# Design review: a nanobody against a nematode CARD protein

## The starting design and how it sat

The target was a CARD domain-containing protein from Chromadorea, and the binder was a 123-residue nanobody (VHH). Every structure and outcome here came from computational prediction, and none was measured in an experiment.

Target sequence: MMSADSQTLPCSRPLADLRIEQAYHLDQLRSKLTGLDMRDLVPQLVARQVLRSQEMSEVYSKEKREDQVDKLIEILKTKNHWLGPLIDALIRSGQATLAKELLAISRTKNN

Starting nanobody: EVQLVESGGGLVQPGGSLRLSCAASGFTLEIFSMSWVRQAPGKGLEWVATIYIIIDLTDYVDSVKGRFTISRDNAKKSLYLQMNSLRAEDTAVYYCAAVVFDDSGPNEISEYRGQGTLVTVSS

Predicted complex (target, then binder):
């Protein structure tokens, strides 16, 4: 890391702190995710090994889209590495605006 | 013009190491993420590793965890893949890929992929 950016980023954080920060981002996104079809998003999260097939089935078992999103968020809060894969899945699902919003939320957490 | 150029592939014995490089040029906008993907002979593309540059986070497919390390030199806009403890199953063409924000319209995103570099792991 050989730039001014590296001077601002170098510290390692405990896993629990990372999970709390990630959960905050998910809560901010909930209302925006309810506008999406989980069948466009969830298979990509399985392909990236964020969700297991079993967890995908749990999401699909909910009848209402809102309940599917709540279940997805519940599952993601137990994972260490959902943020990037979720952004990638949003991009591949034609949701570039939401992907950019998630990125913007992530950048402002350190301020 | 945006270009991604991979290098560092070659022939190596099982248990050996290689370091792949990807030189990114022509990017005037912020790169969100860079990835390595690979294609073994007769098979489809397999995701290997991603670094999410803006949030400085790395992620790997399970089969390479502990053996491969993705890294970057942000000043040079270069991506690297250090591959250790190589196995025959790692034989593939390795491609560098990038996701970039584009400011030609409101919050546009573009994806790019290089031409690949061949890694052969054989006795």
């Amino acid at each position: 890391m050989m730039s001014a950016d590296s001077q601002t980023l170098p510290c390692s954080r405990p896993l629990a702190d990372l999970r709390i920060e990630q959960a905050y981002h998910l809560d901010q996104l909930r209302s925006k995710l309810t506008g999406l079809d989980m069948r466009d998003l969830v298979p990509q999260l399985v392909a990236r090994q964020v969700l297991r097939s079993q967890e995908m089935s749990e999401v699909y078992s909910k009848e209402k889209r809102e309940d599917q999103v709540d279940k997805l968020i519940e599952i993601l809060k137990t994972k260490n590495h959902w943020l990037g894969p979720l952004i990638d899945a949003l991009i591949r699902s034609g949701q570039a605006t939401l992907a950019k919003e998630l990125l913007a939320i992530s950048r402002t957490k350190n301020n | 013009e945006v270009q991604l150029v991979e290098s560092g592939g070659g022939l190596v014995q099982p248990g050996g190491s290689l370091r792949l490089s990807c030189a990114a040029s022509g990017f005037t906008l912020e790169i969100f993420s860079m990835s390595w993907v690979r294609q073994a002979p007769g098979k489809g593309l397999e995701w290997v590793a991603t670094i999410y540059i803006i949030i400085d986070l790395t992620d790997y497919v399970d089969s390479v965890k502990g053996r491969f390390t993705i890294s970057r030199d942000n000043a040079k806009k270069s991506l690297y893949l250090q591959m250790n403890s190589l196995r025959a199953e790692d034989t593939a063409v390795y491609y560098c890929a990038a996701v970039v924000f584009d400011d030609s319209g409101p919050n546009e995103i573009s994806e790019y992929r290089g031409q690949g570099t061949l890694v052969t792991v054989s006795s």

Residues are numbered sequentially along each chain, without an antibody numbering scheme.

The starting nanobody sat against a largely helical surface. In CDR2, Y52 hydrogen-bonded to target R48 and D88 and rested on target G84 and P85. Nearby, I54 lay against target L103 and R107, I55 against target L83, and D59 against target H81. From CDR1, E30 formed a salt bridge with target R107, while F32 met target I87 and L103. CDR3 placed F101 on target K100 and I109 on target I91. The framework also took part, with W47 against target R48 and a backbone hydrogen bond linking D62 to target Q49.

Each variant was compared with the parent sequence, meaning the best design up to that point. All swaps were in the nanobody.

## The CDR loops and the site at target R48 and D88

The variant D56I/P106Q/E108Y was predicted to be harmful. In the parent, D56 of CDR2 only grazed target M1, and P106 and E108 of CDR3 only grazed target K100, yet the variant could not be placed on the target with confidence. Such faint contacts did not explain the result. Losing a proline and exchanging acidic residues for more hydrophobic ones may have altered the loops, but no single swap could be blamed.

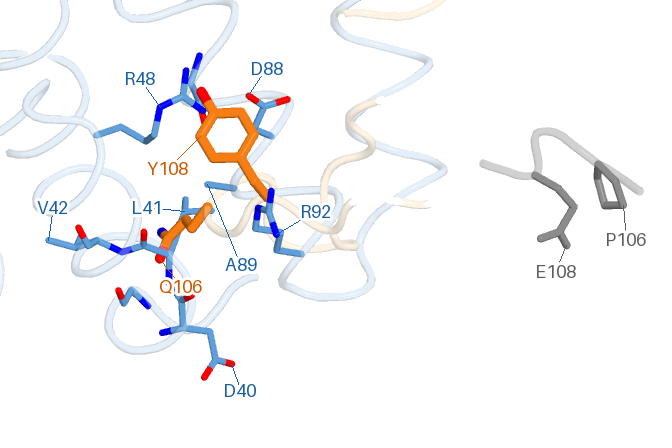
E108Y and P106Q are laid onto the parent's pose near target D40, L41, R48, D88 and R92, with old side chains in gray, new ones in orange and target residues in blue. Throughout, dashed lines are the polar contacts of just the one model drawn; a bond that most other predictions lack is treated as absent in the text.

E30Y/F32L/Y52R was expected to reduce affinity. It removed the acid that paired with target R107, the ring on target I87 and L103, and the tyrosine bonded to target R48 and D88. No reliable binding arrangement emerged. An arginine close to target R48 could have brought charge repulsion, although that effect could not be separated from the CDR1 swaps.

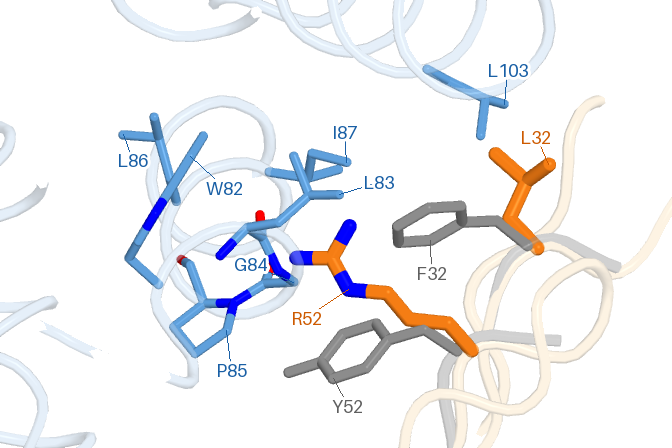
Y52R and F32L are laid onto the parent's pose beside target L83, G84, P85, I87 and L103.

Made alone, Y52Q was also predicted to be harmful. The tyrosine had combined hydrogen bonds to target R48 and D88 with ring contact over target G84 and P85, and with glutamine the nanobody's position became uncertain. Glutamine can form hydrogen bonds, but it is shorter, more flexible and not aromatic, which suggested that polarity alone was not enough here. The starting design remained the parent.

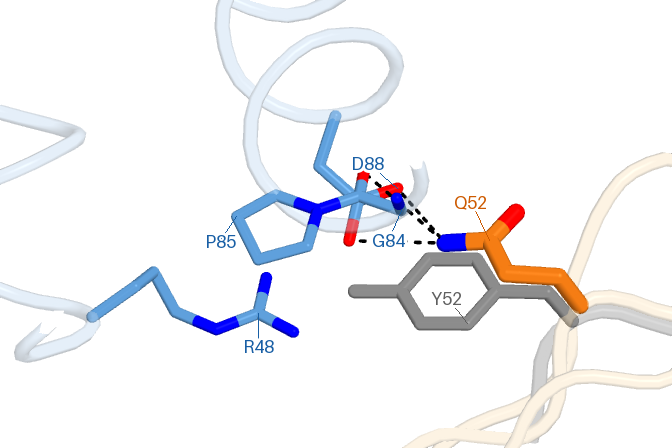
Y52Q is shown with target R48, G84, P85 and D88.

## The hydrophobic surface around target I87 and I91

I109V, in CDR3, was predicted to be helpful, and it entered the parent sequence. Valine lay against target I91 just as isoleucine had, so the contacts offered no clear explanation. Both side chains are hydrophobic and branched close to the backbone, and valine may simply have fitted more comfortably for being a carbon smaller.

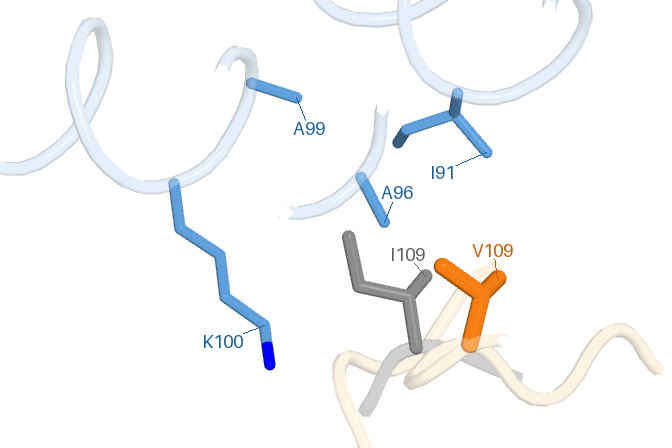
I109V is shown with target I91, A96, A99 and K100.

Adding F32V in CDR1 was expected to enhance affinity further, and this swap was carried forward too. Phenylalanine had pressed against target I87, I91 and L103, whereas valine only brushed them. Elsewhere, nanobody I55 gained contact with target S106. One reading was that the large ring had held the surfaces slightly apart, and that trimming it let CDR2 settle closer.

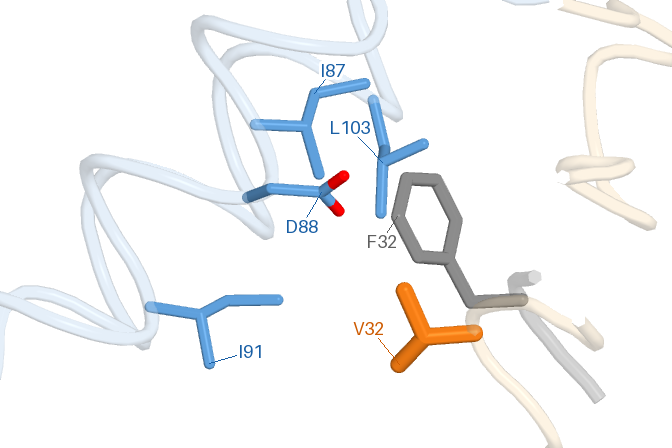
F32V appears beside target I87, D88, I91 and L103.

## Target L83 and the helix bearing K100 and L103

The CDR2 swap L57F was predicted to be very harmful. Leucine had rested on target L83, but phenylalanine met target H81 instead, and nanobody I55 lost its contact with target S106. A rigid ring probably could not occupy the leucine's space without disturbing the rest of the loop.

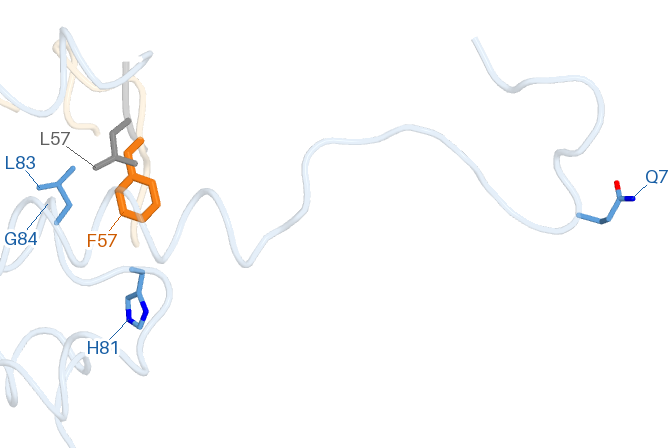
L57F is shown with target Q7, H81, L83 and G84.

A large loss of affinity was expected from F101D in CDR3. In this parent the phenylalanine spread across target I91, A96, A99, K100 and L103, and the aspartate variant had no dependable placement. An acid might seem a good partner for target K100, but the surrounding patch was mostly nonpolar, as is the stem of a lysine. Aspartate likely gave up that packing while bringing a charge that was costly to bury.

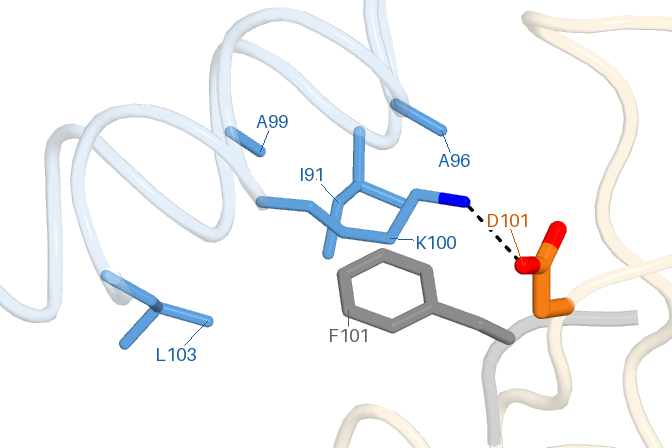
F101D appears among target I91, A96, A99, K100 and L103.

L57W was expected to reduce affinity sharply. Tryptophan kept the leucine's contact with target L83 and also reached target G84, but nanobody I55 again came away from target S106. Since both aromatic swaps at position 57 shared that loss, crowding of CDR2 was a plausible cause. Touching more of the target locally did not make a better interface overall.

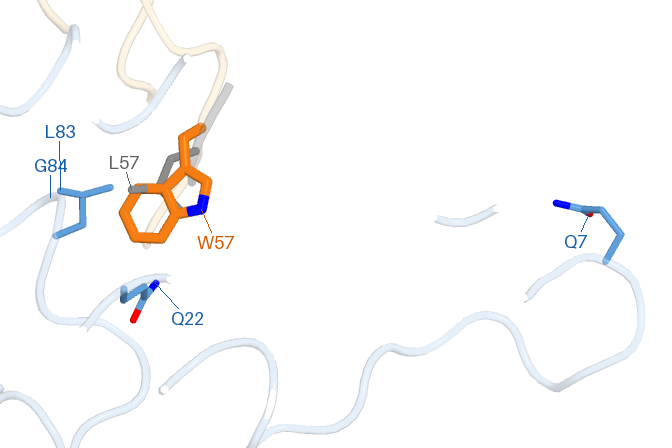
L57W is shown with target Q7, Q22, L83 and G84.

In the same loop, I55E was predicted to be strongly harmful. Isoleucine had nestled among target L83, L103, S106 and R107, of which glutamate retained only L83. The nanobody shifted on the target, with its Y52 gaining contact with target P85 and its F101 leaving target A96. Glutamate formed no salt bridge with target R107, and the shift suggested that a charge was poorly accommodated between the target's leucines.

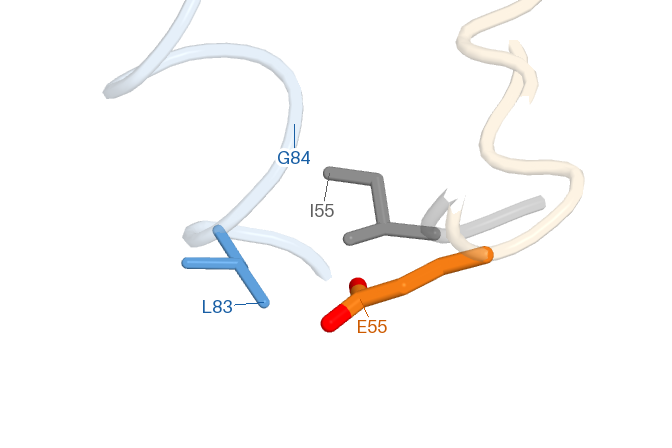
I55E is shown near target L83 and G84, with the old binder laid onto the new pose.

## The interface rim and the stretch from target G94 to R107

N107S, in CDR3, was predicted to be harmless but brought no gain, so it was not kept. The asparagine had made glancing contact with target G94 and A96, and serine skimmed only A96. Exchanging small polar residues at this edge apparently cost little.

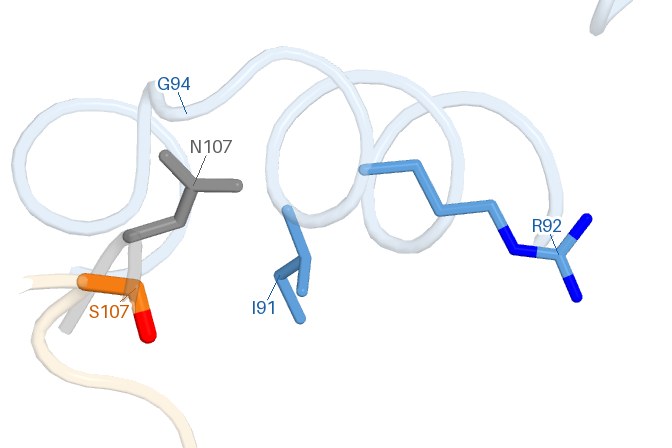
The nanobody swap N107S is shown with target I91, R92 and G94.

Predicted affinity was also essentially unchanged by T58S, and the parent kept its threonine. Neither residue held a consistent contact with the target from this CDR2 position. Serine preserves the hydroxyl and drops a methyl group, which the interface did not seem to need.

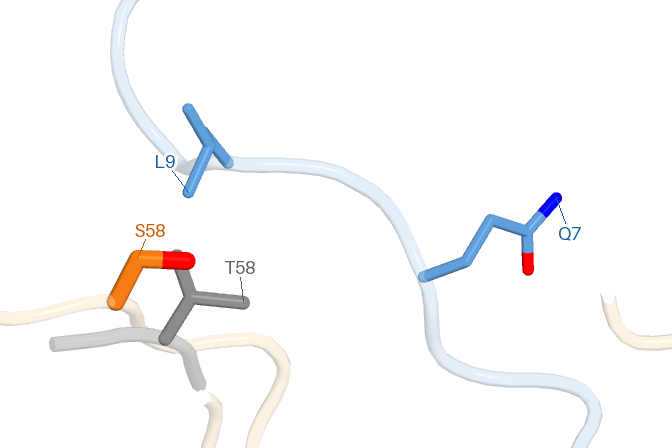
T58S appears with target Q7 and L9.

F101M was predicted to be severely harmful. Where phenylalanine had covered target I91, A96, A99, K100 and L103, methionine held on to K100 alone. Taken with the aspartate variant, this implied that the position needed more than a hydrophobic side chain. A broad, flat ring probably covered the helical surface in a way that a thin, flexible chain could not.

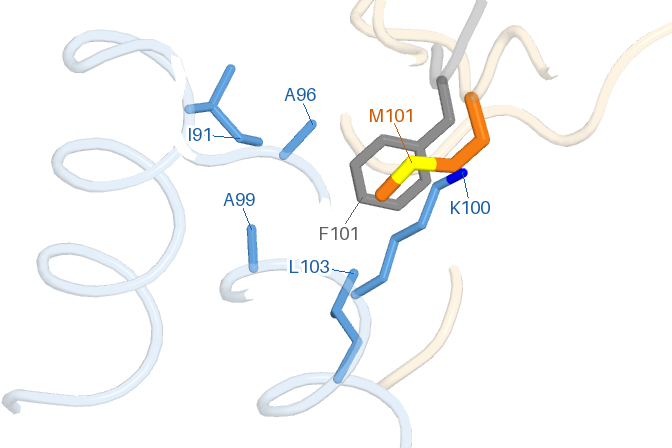
F101M is shown against target I91, A96, A99, K100 and L103.

The combination I54Q/E108G/E111S was expected to enhance affinity, and all three swaps joined F32V and I109V in the parent sequence. In CDR2, Q54 kept the isoleucine's packing against target R107 and added a hydrogen bond to it. In CDR3, E108 had lightly touched target A96 and T97, G108 lightly touched only A96, and position 111 had no stable contact before or after. Target I91 also changed partners, gaining firmer contact with nanobody V32 and losing that with nanobody F101.

The new hydrogen bond was an attractive explanation, because a glutamine amide can accept one from arginine. However, the CDR3 swaps removed negative charge and may have changed the loop's flexibility, so the credit belonged to the set as a whole.

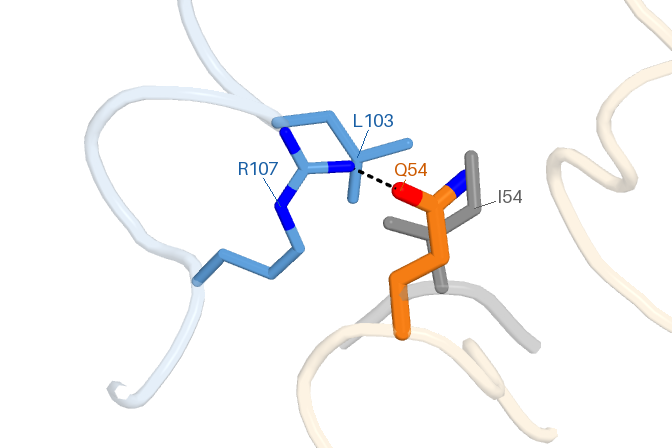
I54Q is shown beside target L103 and R107.

## CDR2 along target L83 to D88

Y52A was expected to reduce affinity greatly. In the updated parent, the tyrosine hydrogen-bonded to target R48, D88 and the backbone of G84, while lying against target G84, I87 and D88. With alanine, the complex could no longer be modelled with confidence. A methyl group offers neither the ring nor the hydroxyl, and the result agreed with the earlier inference that this site called for tyrosine's shape and hydrogen bonding together.

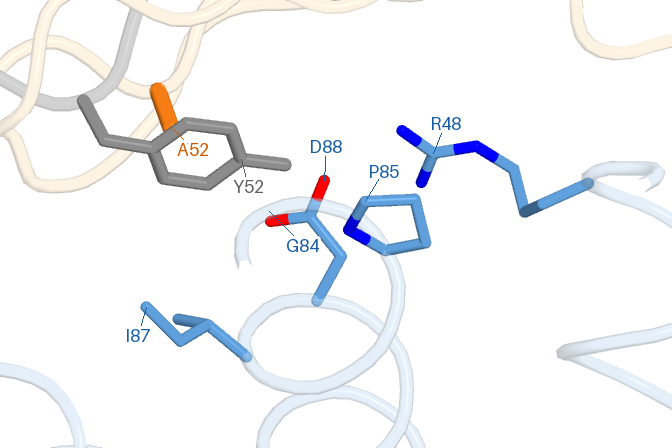
Y52A appears with target R48, G84, P85, I87 and D88.

L57I was predicted to be harmless, though with no advantage to carry forward. Isoleucine sat on target L83 as leucine had. Set beside the phenylalanine and tryptophan variants, this suggested that position 57 tolerated different branching as long as the side chain stayed aliphatic and similar in size.

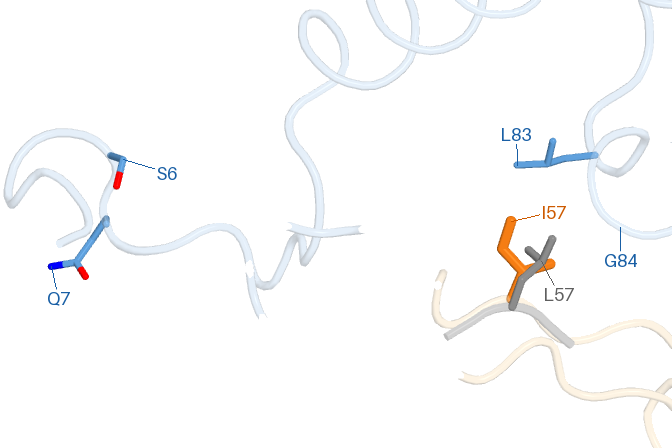
L57I is shown with target S6, Q7, L83 and G84.

Little change in affinity was expected from D56N, and the parent stayed as it was. Neither aspartate nor asparagine engaged the target steadily, so the negative charge seemed dispensable. This mild exchange did not settle whether the hydrophobic D56I had contributed to the earlier three-swap result.

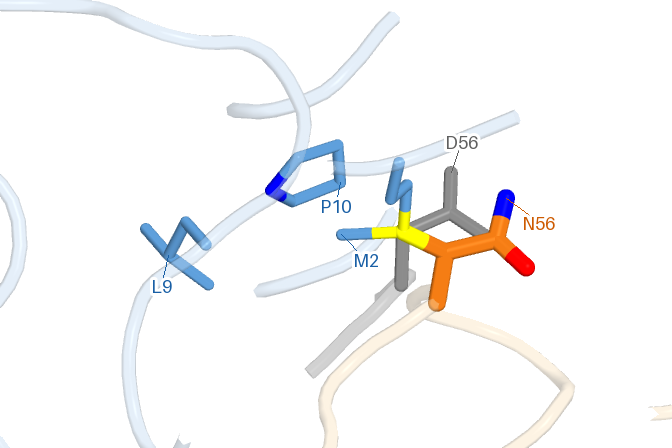
D56N appears with target M2, L9 and P10.

I55V was predicted to be neutral and was not adopted. Valine maintained the contacts with target L83, L103 and S106 but fell short of target R107. In light of the glutamate variant, nonpolar packing in this pocket appeared to matter more than reaching the arginine.

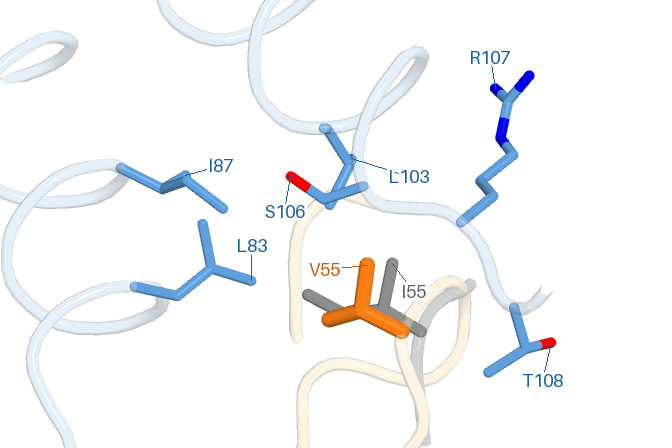
I55V is shown among target L83, I87, L103, S106 and R107.

## The whole interface

The best design carried F32V/I54Q/E108G/I109V/E111S. It was predicted to be far better than the starting design, and its interface was modelled with confidence.

Final nanobody: EVQLVESGGGLVQPGGSLRLSCAASGFTLEIVSMSWVRQAPGKGLEWVATIYIQIDLTDYVDSVKGRFTISRDNAKKSLYLQMNSLRAEDTAVYYCAAVVFDDSGPNGVSSYRGQGTLVTVSS

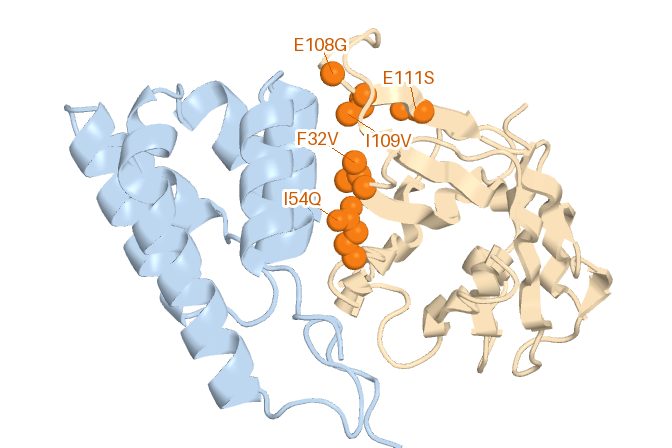
The final complex is shown with the target in pale blue, the nanobody in pale orange and the side chains that differ from the start as orange spheres.

The predictions favored a binder with two aromatic anchors. One was tyrosine at position 52, hydrogen-bonded to target R48, D88 and the G84 backbone. The other was phenylalanine at position 101, spread over target A96, A99, K100 and L103. Around them, modest aliphatic side chains did best: isoleucine or valine at 55 against target L83, L103 and S106, leucine or isoleucine at 57 against target L83, and valine at both 32 and 109 against target I91.

Polar contacts bordered this core. Nanobody Q54, favored only as part of a combined variant, hydrogen-bonded to target R107. In the final model, nanobody E30 formed salt bridges with target K100 and R107, D59 paired with target R48, and framework W47 and D62 met target R48 and Q49. None of these was tested alone, so their individual worth remained unknown. Nanobody positions 56, 58 and 107 accepted conservative swaps with little predicted effect.

The changes to avoid, according to the predictions, were a non-aromatic residue at either anchor, an acid at position 55 and an aromatic ring at position 57. What they favored was keeping Y52 and F101 and surrounding them with compact hydrophobic side chains.